Editing a minibinder against MCBB_1428

The target is MCBB_1428, a UPF0305 family protein from Methanobacterium, and the sequence used here may cover just one domain.

Target sequence: MKTSELLLKLKKEVERYKEIVKAPEKTDNSINSIMSRYNYENFQEILTSSINREDEDVDDFMVEDLKMRIDHYFSLYAPEDKSFREFIKIISTYLVFVAKKPLHPPGTVFKDGYRVYKGKDRYICTGKRKFMAEELSLCRYCICRF

The starting design is a helical minibinder of 88 residues: NERTAQLLRRLLNAVRDAGDNKAVIRAAYEEVARELRGLTGEDPELVAEAVEFIENAFDVYLDDESEDGMSHDELYAFFADFVAEVEQ

The two are predicted to dock like this:
Amino acid sequence: MKTSELLLKLKKEVERYKEIVKAPEKTDNSINSIMSRYNYENFQEILTSSINREDEDVDDFMVEDLKMRIDHYFSLYAPEDKSFREFIKIISTYLVFVAKKPLHPPGTVFKDGYRVYKGKDRYICTGKRKFMAEELSLCRYCICRF
Amino acid sequence: NERTAQLLRRLLNAVRDAGDNKAVIRAAYEEVARELRGLTGEDPELVAEAVEFIENAFDVYLDDESEDGMSHDELYAFFADFVAEVEQ
């Protein structure tokens, strides 16, 4: 499918979250707080954005593989969080295939001091080479470079 | 692969010696990147990885507009680990 078609699909899917998702209250720099704010910002972007870039081809198999990996992660670590799982699938699909933005925002600090940075023309994650070895890693889909 | 490692070590030493002087570091980076791209007789996959690594790291470090920029110490530690991997 095209990126414009995918965005329209994501806009329809995200509608149910308009009354559920609220701006996060916490402002600390923990990963959970950073991700809550980032997810909220991108949720707002999906609701309000229009296509303002060239329309590209999106591989439907890669979209479904991304969603399957998220389903697998939640089945192991958060099986009861069905609504949040579906929300994360929407946000992650948007980040990877539409927005071309990293799965973790610049300024994210992981354990062992790995970090996401934004340069002029690219994003890097100093942990990417290590994290890509993890079985349920989404790093293969992330726009961050090593 | 000895020359690839030697060029990377030269750049790492330049980062150490220049402190946070970005003009000096940029000049050293640009020279080493050019020399790496011109190498022959080395493993081309390793050379390509080395070029990509320093392009990524130094793009972030030298970007004056980033609020979440890489410090000199962060650049040195990140790059030193890579150089050590290439040297073994």
């Amino acid at each position: 499918m095209k990126t414009s078609e995918l965005l329209l699909k994501l806009k329809k899917e995200v509608e149910r979250y308009k009354e559920i998702v609220k701006a996060p209250e916490k402002t600390d720099n923990s990963i959970n707080s950073i991700m809550s704010r980032y997810n909220y910002e991108n949720f707002q972007e999906i609701l309000t954005s229009s296509i303002n870039r060239e329309d590209e081809d999106v591989d439907d198999f890669m979209v479904e593989d991304l969603k399957m990996r998220i389903d697998h992660y939640f089945s192991l670590y958060a099986p009861e969080d069905k609504s949040f799982r579906e929300f994360i699938k929407i946000i992650s699909t948007y980040l990877v295939f539409v927005a071309k933005k990293p799965l973790h925002p610049p300024g994210t600090v992981f354990k062992d001091g790995y970090r996401v940075y934004k340069g002029k023309d690219r994003y890097i994650c100093t942990g990417k080479r290590k994290f890509m070895a993890e079985e349920l890693s989404l790093c293969r889909y992330c726009i961050c470079r090593f | 692969n000895e020359r690839t490692a030697q060029l990377l070590r030269r750049l790492l030493n330049a980062v150490r010696d220049a402190g946070d002087n970005k003009a000096v570091i940029r000049a050293a980076y640009e020279e080493v990147a050019r020399e790496l791209r011109g190498l022959t007789g080395e493993d081309p996959e390793l050379v390509a990885e080395a070029v990509e690594f320093i392009e990524n790291a130094f793009d972030v470090y030298l970007d004056d507009e980033s609020e979440d920029g890489m410090s000199h110490d962060e650049l040195y530690a990140f790059f030193a680990d890579f150089v050590a991997e290439v040297e073994q």

The structures and binding effects that follow all come from computation, with nothing measured.

The site consists mostly of strands and loops. It is rich in positive charge, including Arg115, Arg122, Arg129 and Arg145, and offers nonpolar surface at Tyr117, Ile124 and Phe146. The binder faces it with helix 3, helix 4 and the loop between them. Every residue named with a number above 100 is the target's, and the rest are the binder's. Each step edits the best design so far, called the baseline, and is compared with it.

Step 1 pairs Asp68Tyr with Phe78Ile. Asp68, in the loop, rests against the target's Gly107, and Phe78, on helix 4, against Thr126. Does this variant gain or lose affinity?

Result: Neither, by prediction, so the baseline stays. Tyr68 reaches Pro106 as well as Gly107, and Ile78 touches Thr126 and Phe146, while Glu52 loses Phe146. The edits could be individually neutral or could cancel.

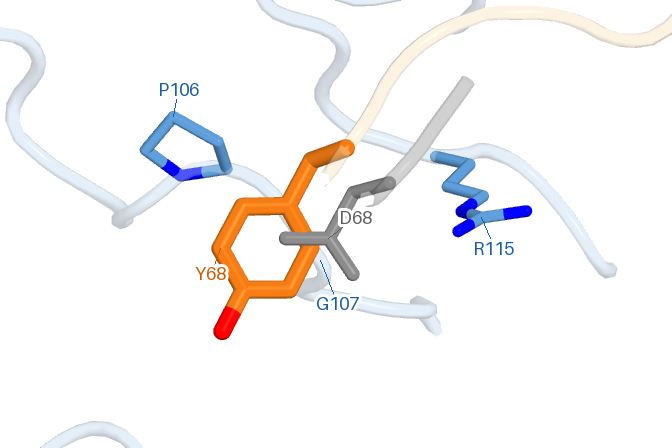
Asp68Tyr near Pro106, Gly107 and Arg115, with the old side chain gray, the new one orange and target residues blue. Only one of the repeated predictions is pictured each time, with dashes for its possible hydrogen bonds; the text goes by what most predictions agree on, which may be fewer bonds.

Step 2 combines Asn56Ala and Phe78His. Asn56, on helix 3, hydrogen-bonds to Arg122 and lies against it, Ile124 and Arg145; Phe78 touches Thr126. Does the pair damage the interface?

Result: No, predicted binding holds, and the baseline stays. Ala56 retains only contact with Arg122, and Glu74's salt bridge to Arg115 disappears. His78 meets Tyr114, Thr126 and Phe146, and Ala57 picks up Phe146, which may compensate.

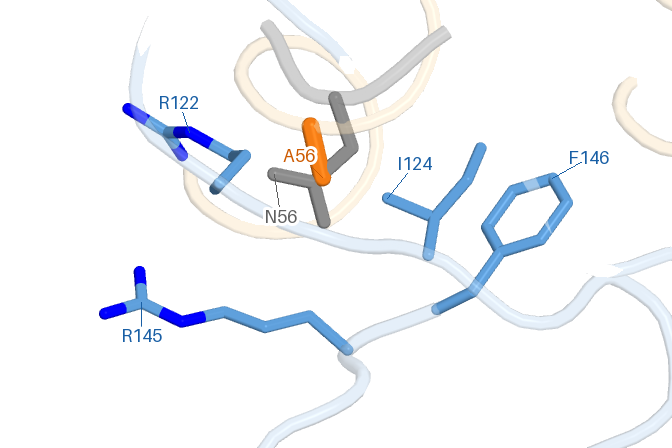
Asn56Ala with Arg122, Ile124, Arg145 and Phe146.

Step 3 makes Glu55Ala and Glu74Lys. Glu55, on helix 3, only grazes Arg122, while Glu74, on helix 4, forms a salt bridge with Arg115. Does affinity improve?

Result: No, computed affinity is steady, and neither edit is kept. Ala55 still grazes Arg122, Lys74 merely brushes Tyr117, and Asp68 leaves Gly107. Apparently the starting design can spare that salt bridge.

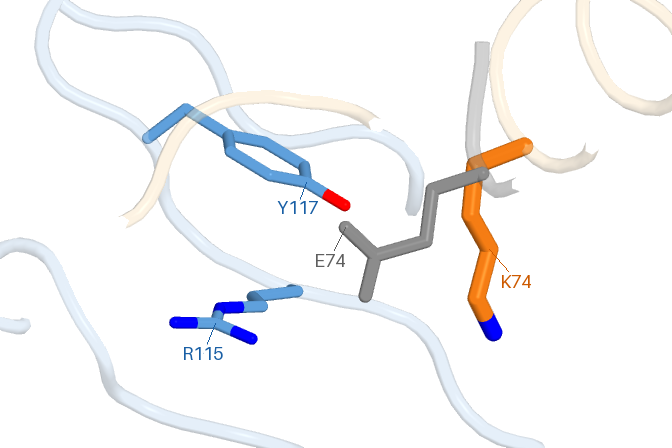
Glu74Lys with Arg115 and Tyr117.

Step 4 tries Glu52Val and Phe53Met on helix 3. Both original residues lean on Phe146, and Glu52 also pairs with Arg145. What happens to complex formation?

Result: It is predicted to be disfavoured, and the pair is dropped. The binder has no reliable modelled placement, so new contacts cannot be read. Losing an aromatic partner for Phe146 or a charge partner for Arg145 could be responsible.

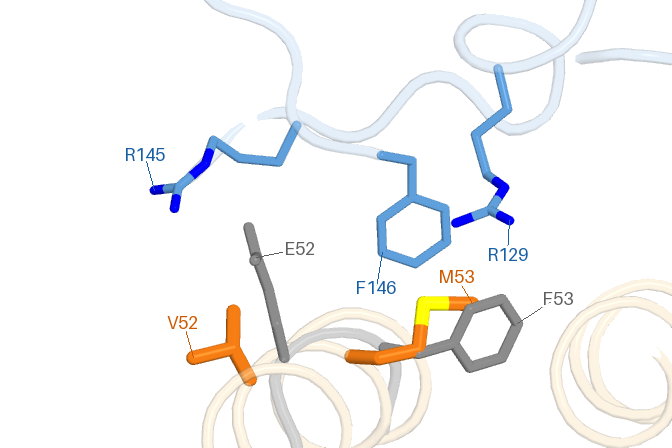
Phe53Met and Glu52Val with Arg129, Arg145 and Phe146.

Step 5 brings Phe53Ser and Glu74Trp, replacing the ring against Phe146 and the acid paired with Arg115. If we can afford only variants that improve binding, does this one qualify?

Result: It doesn't; predicted binding goes down, again without a trustworthy pose. Both variants that remove Phe53 behave this way, suggesting that its ring anchors the binder, though neither tests it alone.

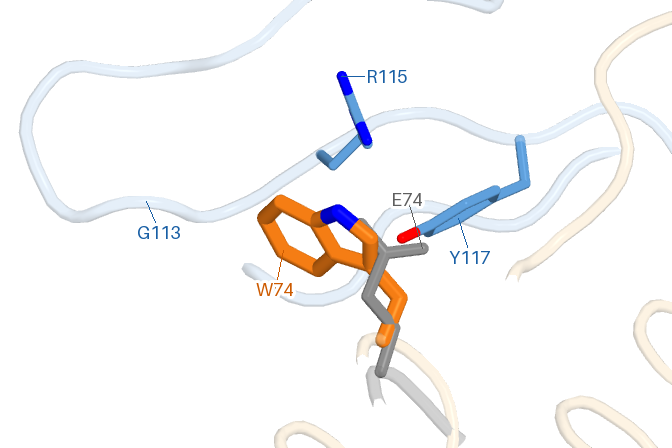
Glu74Trp with Gly113, Arg115 and Tyr117.

Step 6 makes Asp68Tyr by itself, at the loop position touching Gly107. Is affinity gained or lost?

Result: It gains predicted affinity and becomes the baseline. Tyr68 covers Pro106 and Gly107, its backbone hydrogen-bonds to that of Lys118, and Val60 gains contact with Lys118. A flat ring suits proline and glycine surfaces and may settle the loop. In hindsight, Phe78Ile probably masked this benefit in step 1.

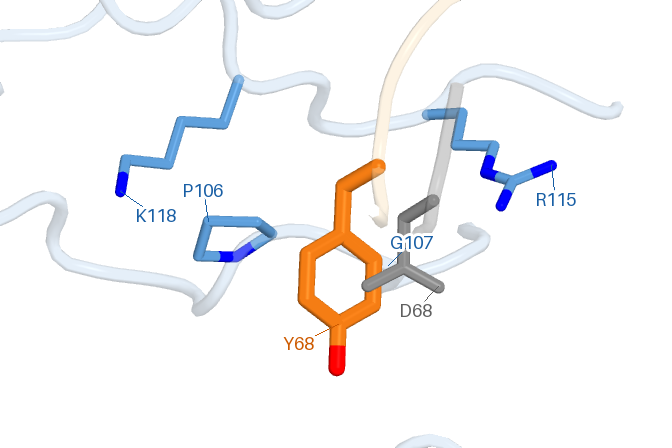
Asp68Tyr with Pro106, Gly107, Arg115 and Lys118.

Step 7 is Glu74Asp. In the new baseline, Glu74 pairs with Arg115 and also packs against and hydrogen-bonds to Tyr117. Does shortening it harm the interface?

Result: No, binding is expected to hold, and Glu74 stays. Asp74 gives up the salt bridge but keeps both interactions with Tyr117, while Met70 and Phe78 gain Ile124. Tyr117 may be the more important partner here.

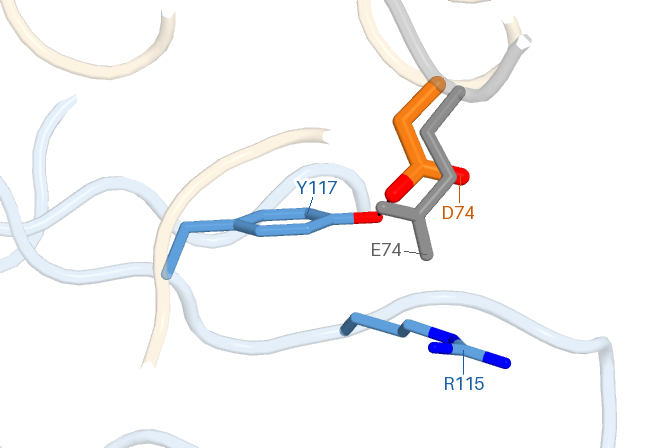
Glu74Asp with Arg115 and Tyr117.

Step 8 is Glu74Ile, putting a branched hydrocarbon where the acid meets Arg115 and Tyr117. Does this improve affinity?

Result: No, modelled affinity drops, and the edit is discarded. Ile74 hardly reaches Tyr117, and Tyr68 loses its backbone bond to Lys118. Unlike aspartate, isoleucine cannot hydrogen-bond to Tyr117, which plausibly helps hold the neighbouring loop in place.

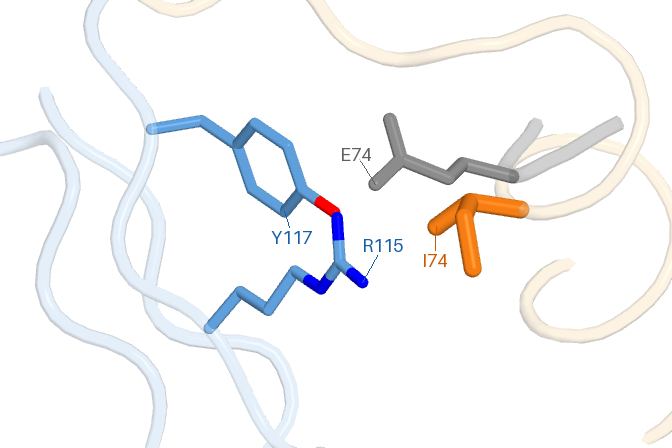
Glu74Ile with Arg115 and Tyr117.

Step 9 joins Glu52Met with Glu74Lys. Glu52 now only skims Arg145, while Glu74 engages Arg115 and Tyr117. How does complex formation respond?

Result: It is predicted to be disfavoured, so the baseline stands. Met52 lies on Phe146, Phe78 loses that contact, and Lys74 scarcely touches Tyr117. Lys74 was tolerated in step 3, so either Met52 is costly or position 74 matters more now that it bonds to Tyr117.

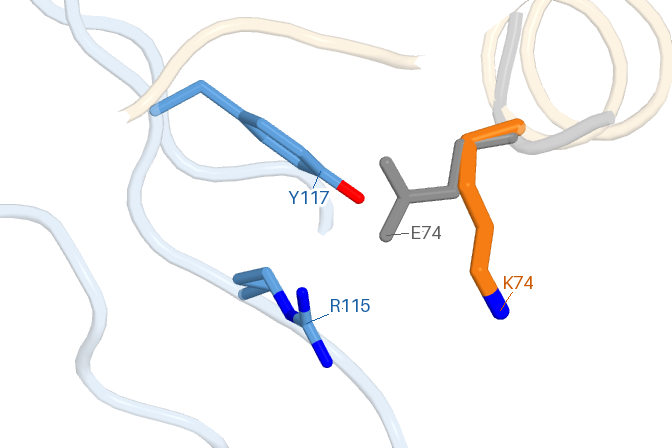
Glu74Lys beside Arg115 and Tyr117.

Step 10 is Leu46Glu, at a helix 3 position with no lasting target contact. Does it earn a place on a budget reserved for improvements?

Result: It doesn't; computed binding is flat. Glu46 makes no lasting contact either. An added acid seems to offer little without a partner in reach, even against a positively charged site.

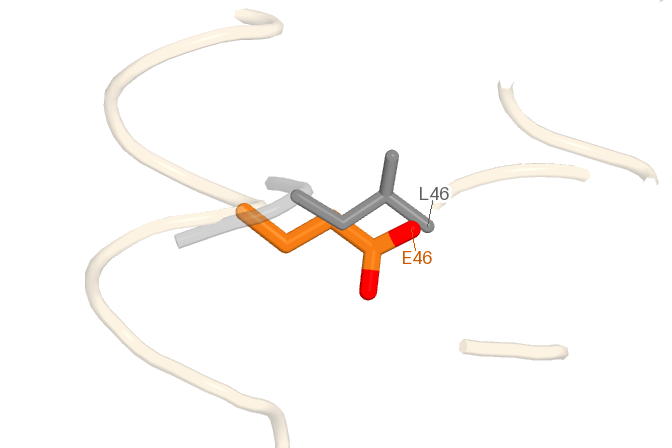
Leu46Glu, with no target residue close enough to draw.

Step 11 is Phe82Ile on helix 4, where the phenylalanine just brushes Arg129. Does affinity rise or fall?

Result: Neither, in the prediction, and the baseline is unchanged. Ile82 has no persistent contact with the target, so the ring was probably contributing little.

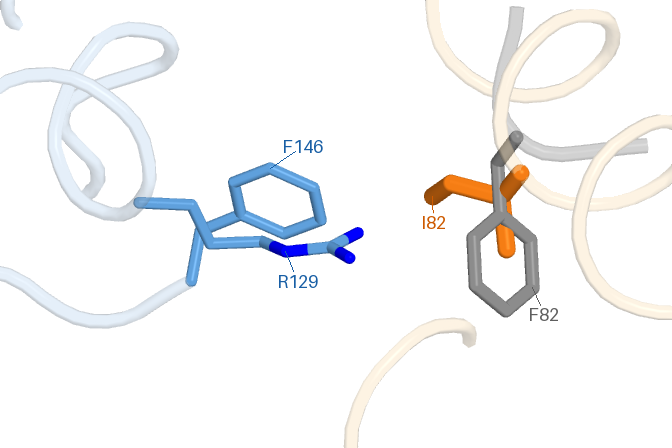
Phe82Ile with Arg129 and Phe146.

Step 12 is Tyr68Lys. Tyr68 covers Pro106 and Gly107 and shares a backbone hydrogen bond with Lys118. Is the interface damaged?

Result: Yes, predicted binding suffers, and Tyr68 stays. Lys68 still touches Pro106 and Gly107, but the backbone bond goes, as does Phe78's contact with Phe146. A flexible, positive chain probably steadies the loop less well than a ring, particularly near Arg115 and Lys118.

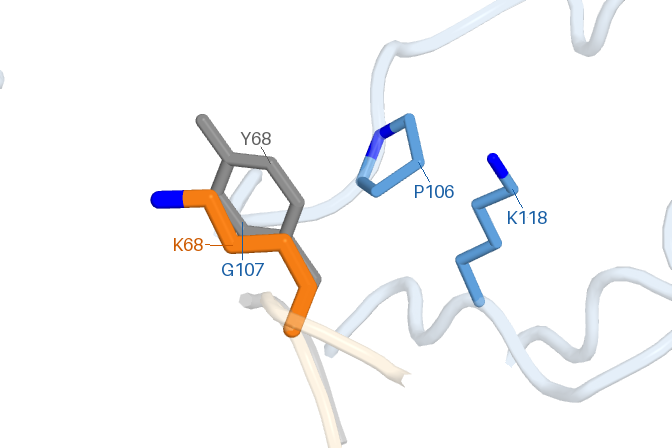
Tyr68Lys with Pro106, Gly107 and Lys118.

Step 13 is Phe78Gln, replacing a ring that sits on Thr126 and Phe146. Does affinity improve?

Result: No, computed affinity falls, and Phe78 stays. Gln78 touches both residues and adds Tyr114, but Asn56 and Asp59 lose interactions with Arg122, including Asp59's salt bridge. A flexible amide may fill this space less well than a ring, letting the binder shift.

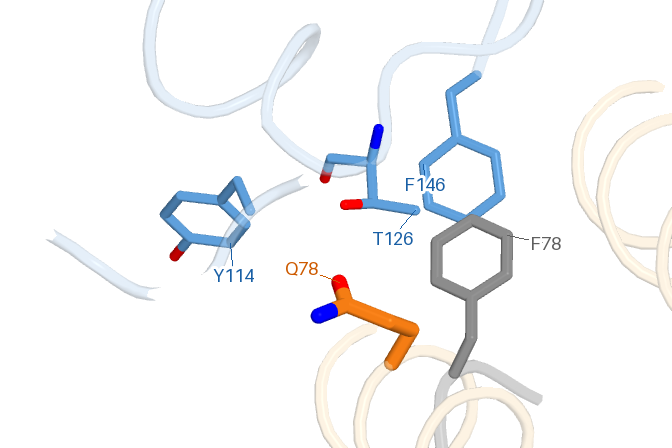
Phe78Gln with Tyr114, Thr126 and Phe146.

Step 14 is Phe82Asn, again at the position in glancing contact with Arg129. What do you expect for complex formation?

Result: It is predicted to be favoured, and Asn82 joins Tyr68 in the baseline. Asn82 also only grazes Arg129, so the contacts don't explain the gain. Since isoleucine was neutral, a small polar group may simply suit this charged edge better than a nonpolar one.

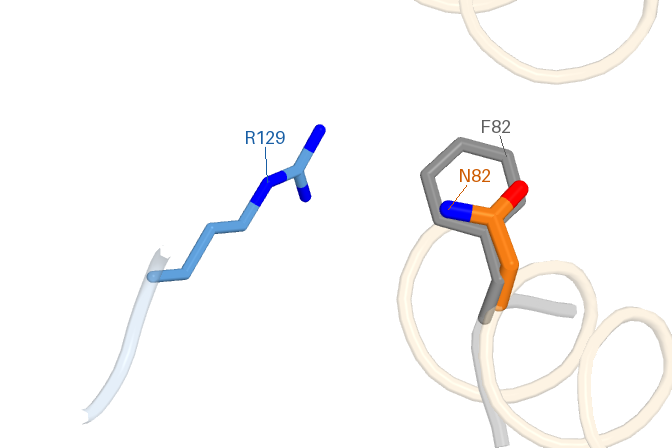
Phe82Asn with Arg129.

Step 15 is Phe78Leu. In this baseline, Phe78 packs against Ile124, Thr126 and Phe146. If only better binders are worth paying for, does this qualify?

Result: It doesn't; modelled binding goes down. Leu78 keeps Thr126 and Phe146 but misses Ile124, although Asn56 gains Phe146. Nonpolar character alone seems insufficient, and the breadth of a ring probably matters.

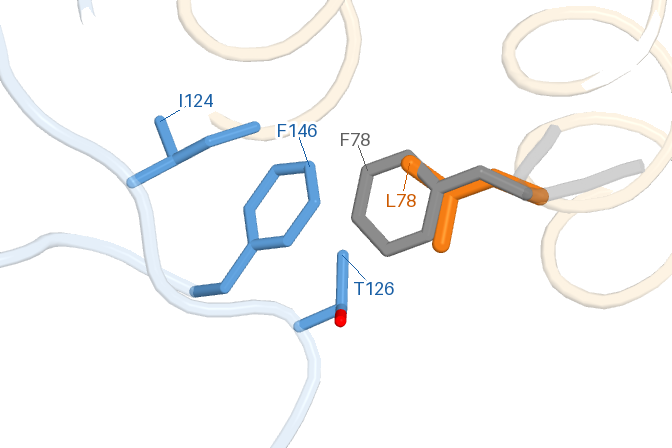
Phe78Leu with Ile124, Thr126 and Phe146.

Step 16 is Met70Leu, in the loop, where methionine lies against Tyr117. Is this a gain or a loss in affinity?

Result: It is a predicted loss, so Met70 stays. Leu70 touches Tyr117 and adds Ile124, but Asn56 loses Ile124 and Asp59 loses Gly119. The branched side chain may nudge helix 3 out of position where methionine can bend to fit.

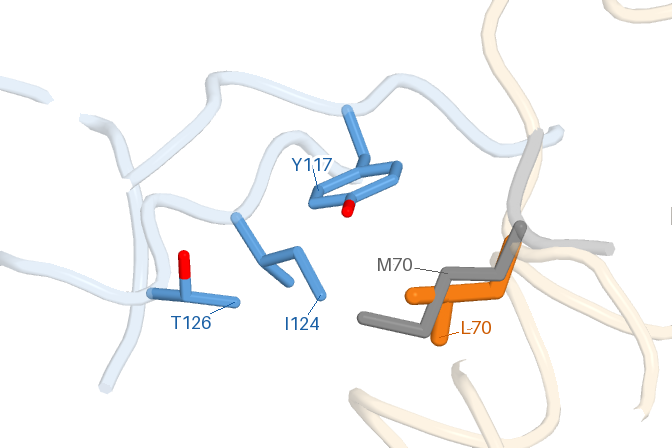
Met70Leu with Tyr117, Ile124 and Thr126.

Step 17 couples Glu55Tyr and Asp59Gln on helix 3. Glu55 grazes Arg122. Asp59 touches Gly119 and Arg122, hydrogen-bonds to the Lys120 backbone, and sits near the like-charged Asp121. Does the pair damage the interface?

Result: Yes, predicted binding suffers greatly, and both edits are discarded. Both new residues hydrogen-bond to Asp121, and Glu52 gains salt bridges to Arg122 and Arg145. However, Gln59 no longer packs on Arg122, Asn56 loses its packing on Arg122 and Arg145, and Val60 leaves Lys118. Removing both acids near Arg122 or disturbing the fit of helix 3 may outweigh the new bonds, though neither edit can be singled out.

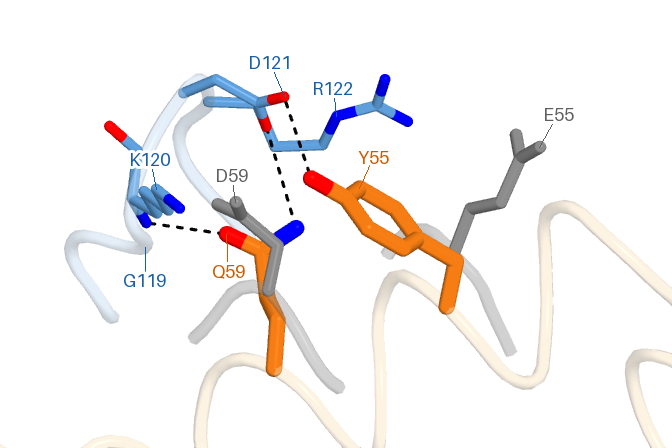
Asp59Gln and Glu55Tyr with Gly119, Lys120, Asp121 and Arg122.

Step 18 combines Asp59Glu and Phe78Tyr. Asp59 meets Gly119, Lys120 and Arg122 close to Asp121, and Phe78 covers Ile124, Thr126 and Phe146. Does affinity improve?

Result: Yes, predicted affinity improves, and both edits are carried forward. Glu59 rests on Arg122 and gives up the Lys120 bond, but no longer crowds Asp121. Tyr78 keeps Ile124 and Thr126, while Phe146 gains contact with Glu52 and a backbone hydrogen bond from Asn56. Glu55 also forms a backbone hydrogen bond with Arg122. Easing charge repulsion while retaining a ring is a plausible explanation, but the credit cannot be divided.

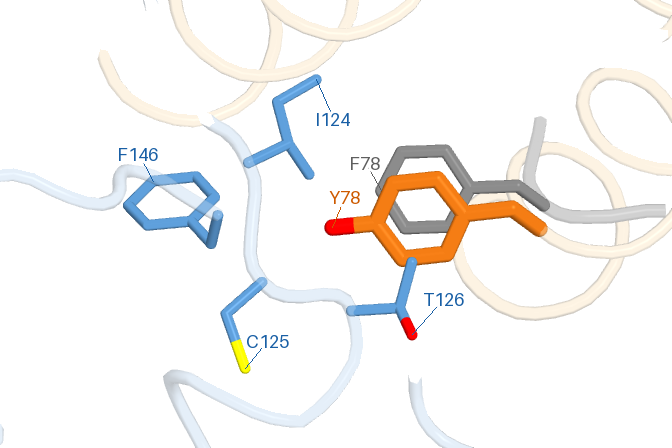
Phe78Tyr with Ile124, Cys125, Thr126 and Phe146.

This variant is the best overall, carrying Asp59Glu, Asp68Tyr, Phe78Tyr and Phe82Asn. It is predicted to bind far better than the start, with a confidently modelled interface in which Asn82 now hydrogen-bonds to Arg129.

Final sequence: NERTAQLLRRLLNAVRDAGDNKAVIRAAYEEVARELRGLTGEDPELVAEAVEFIENAFEVYLDDESEYGMSHDELYAYFADNVAEVEQ

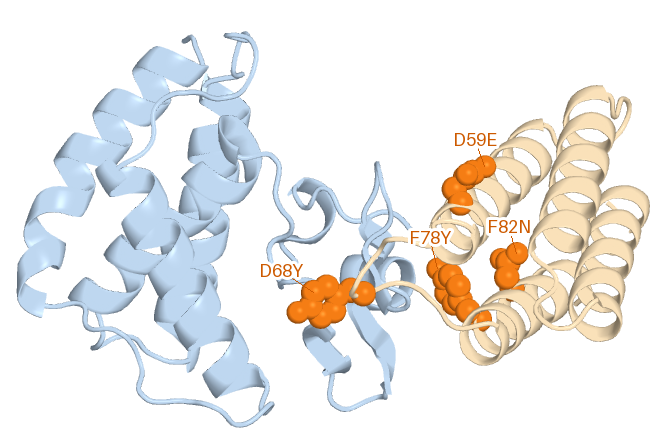
The whole final complex, with the target pale blue, the binder pale orange and side chains that differ from the start as orange spheres.

So what does this target want from a binder? The predictions favour aromatic rings at position 68, over Pro106 and Gly107, and at 78, against Ile124 and Thr126. They also support keeping Phe53 against Phe146, though it was only changed alongside other edits. Methionine is preferred to leucine at 70, and either glutamate or aspartate at 74 can hydrogen-bond to Tyr117.

Around these positions, the predictions favour polar residues facing the arginines: Glu55, Asn56 and Glu59 near Arg122, and Asn82 near Arg129, which also pairs with Glu49 and Glu85. The loop holds the target's backbone at Lys118 and Lys120 through Asp63, Ser66 and Tyr68.

They argue against lysine at 68, isoleucine at 74, leucine or glutamine at 78, and the combination of Tyr55 with Gln59. Extra contacts at an edited position are no guarantee of better predicted binding, especially when neighbouring residues lose theirs.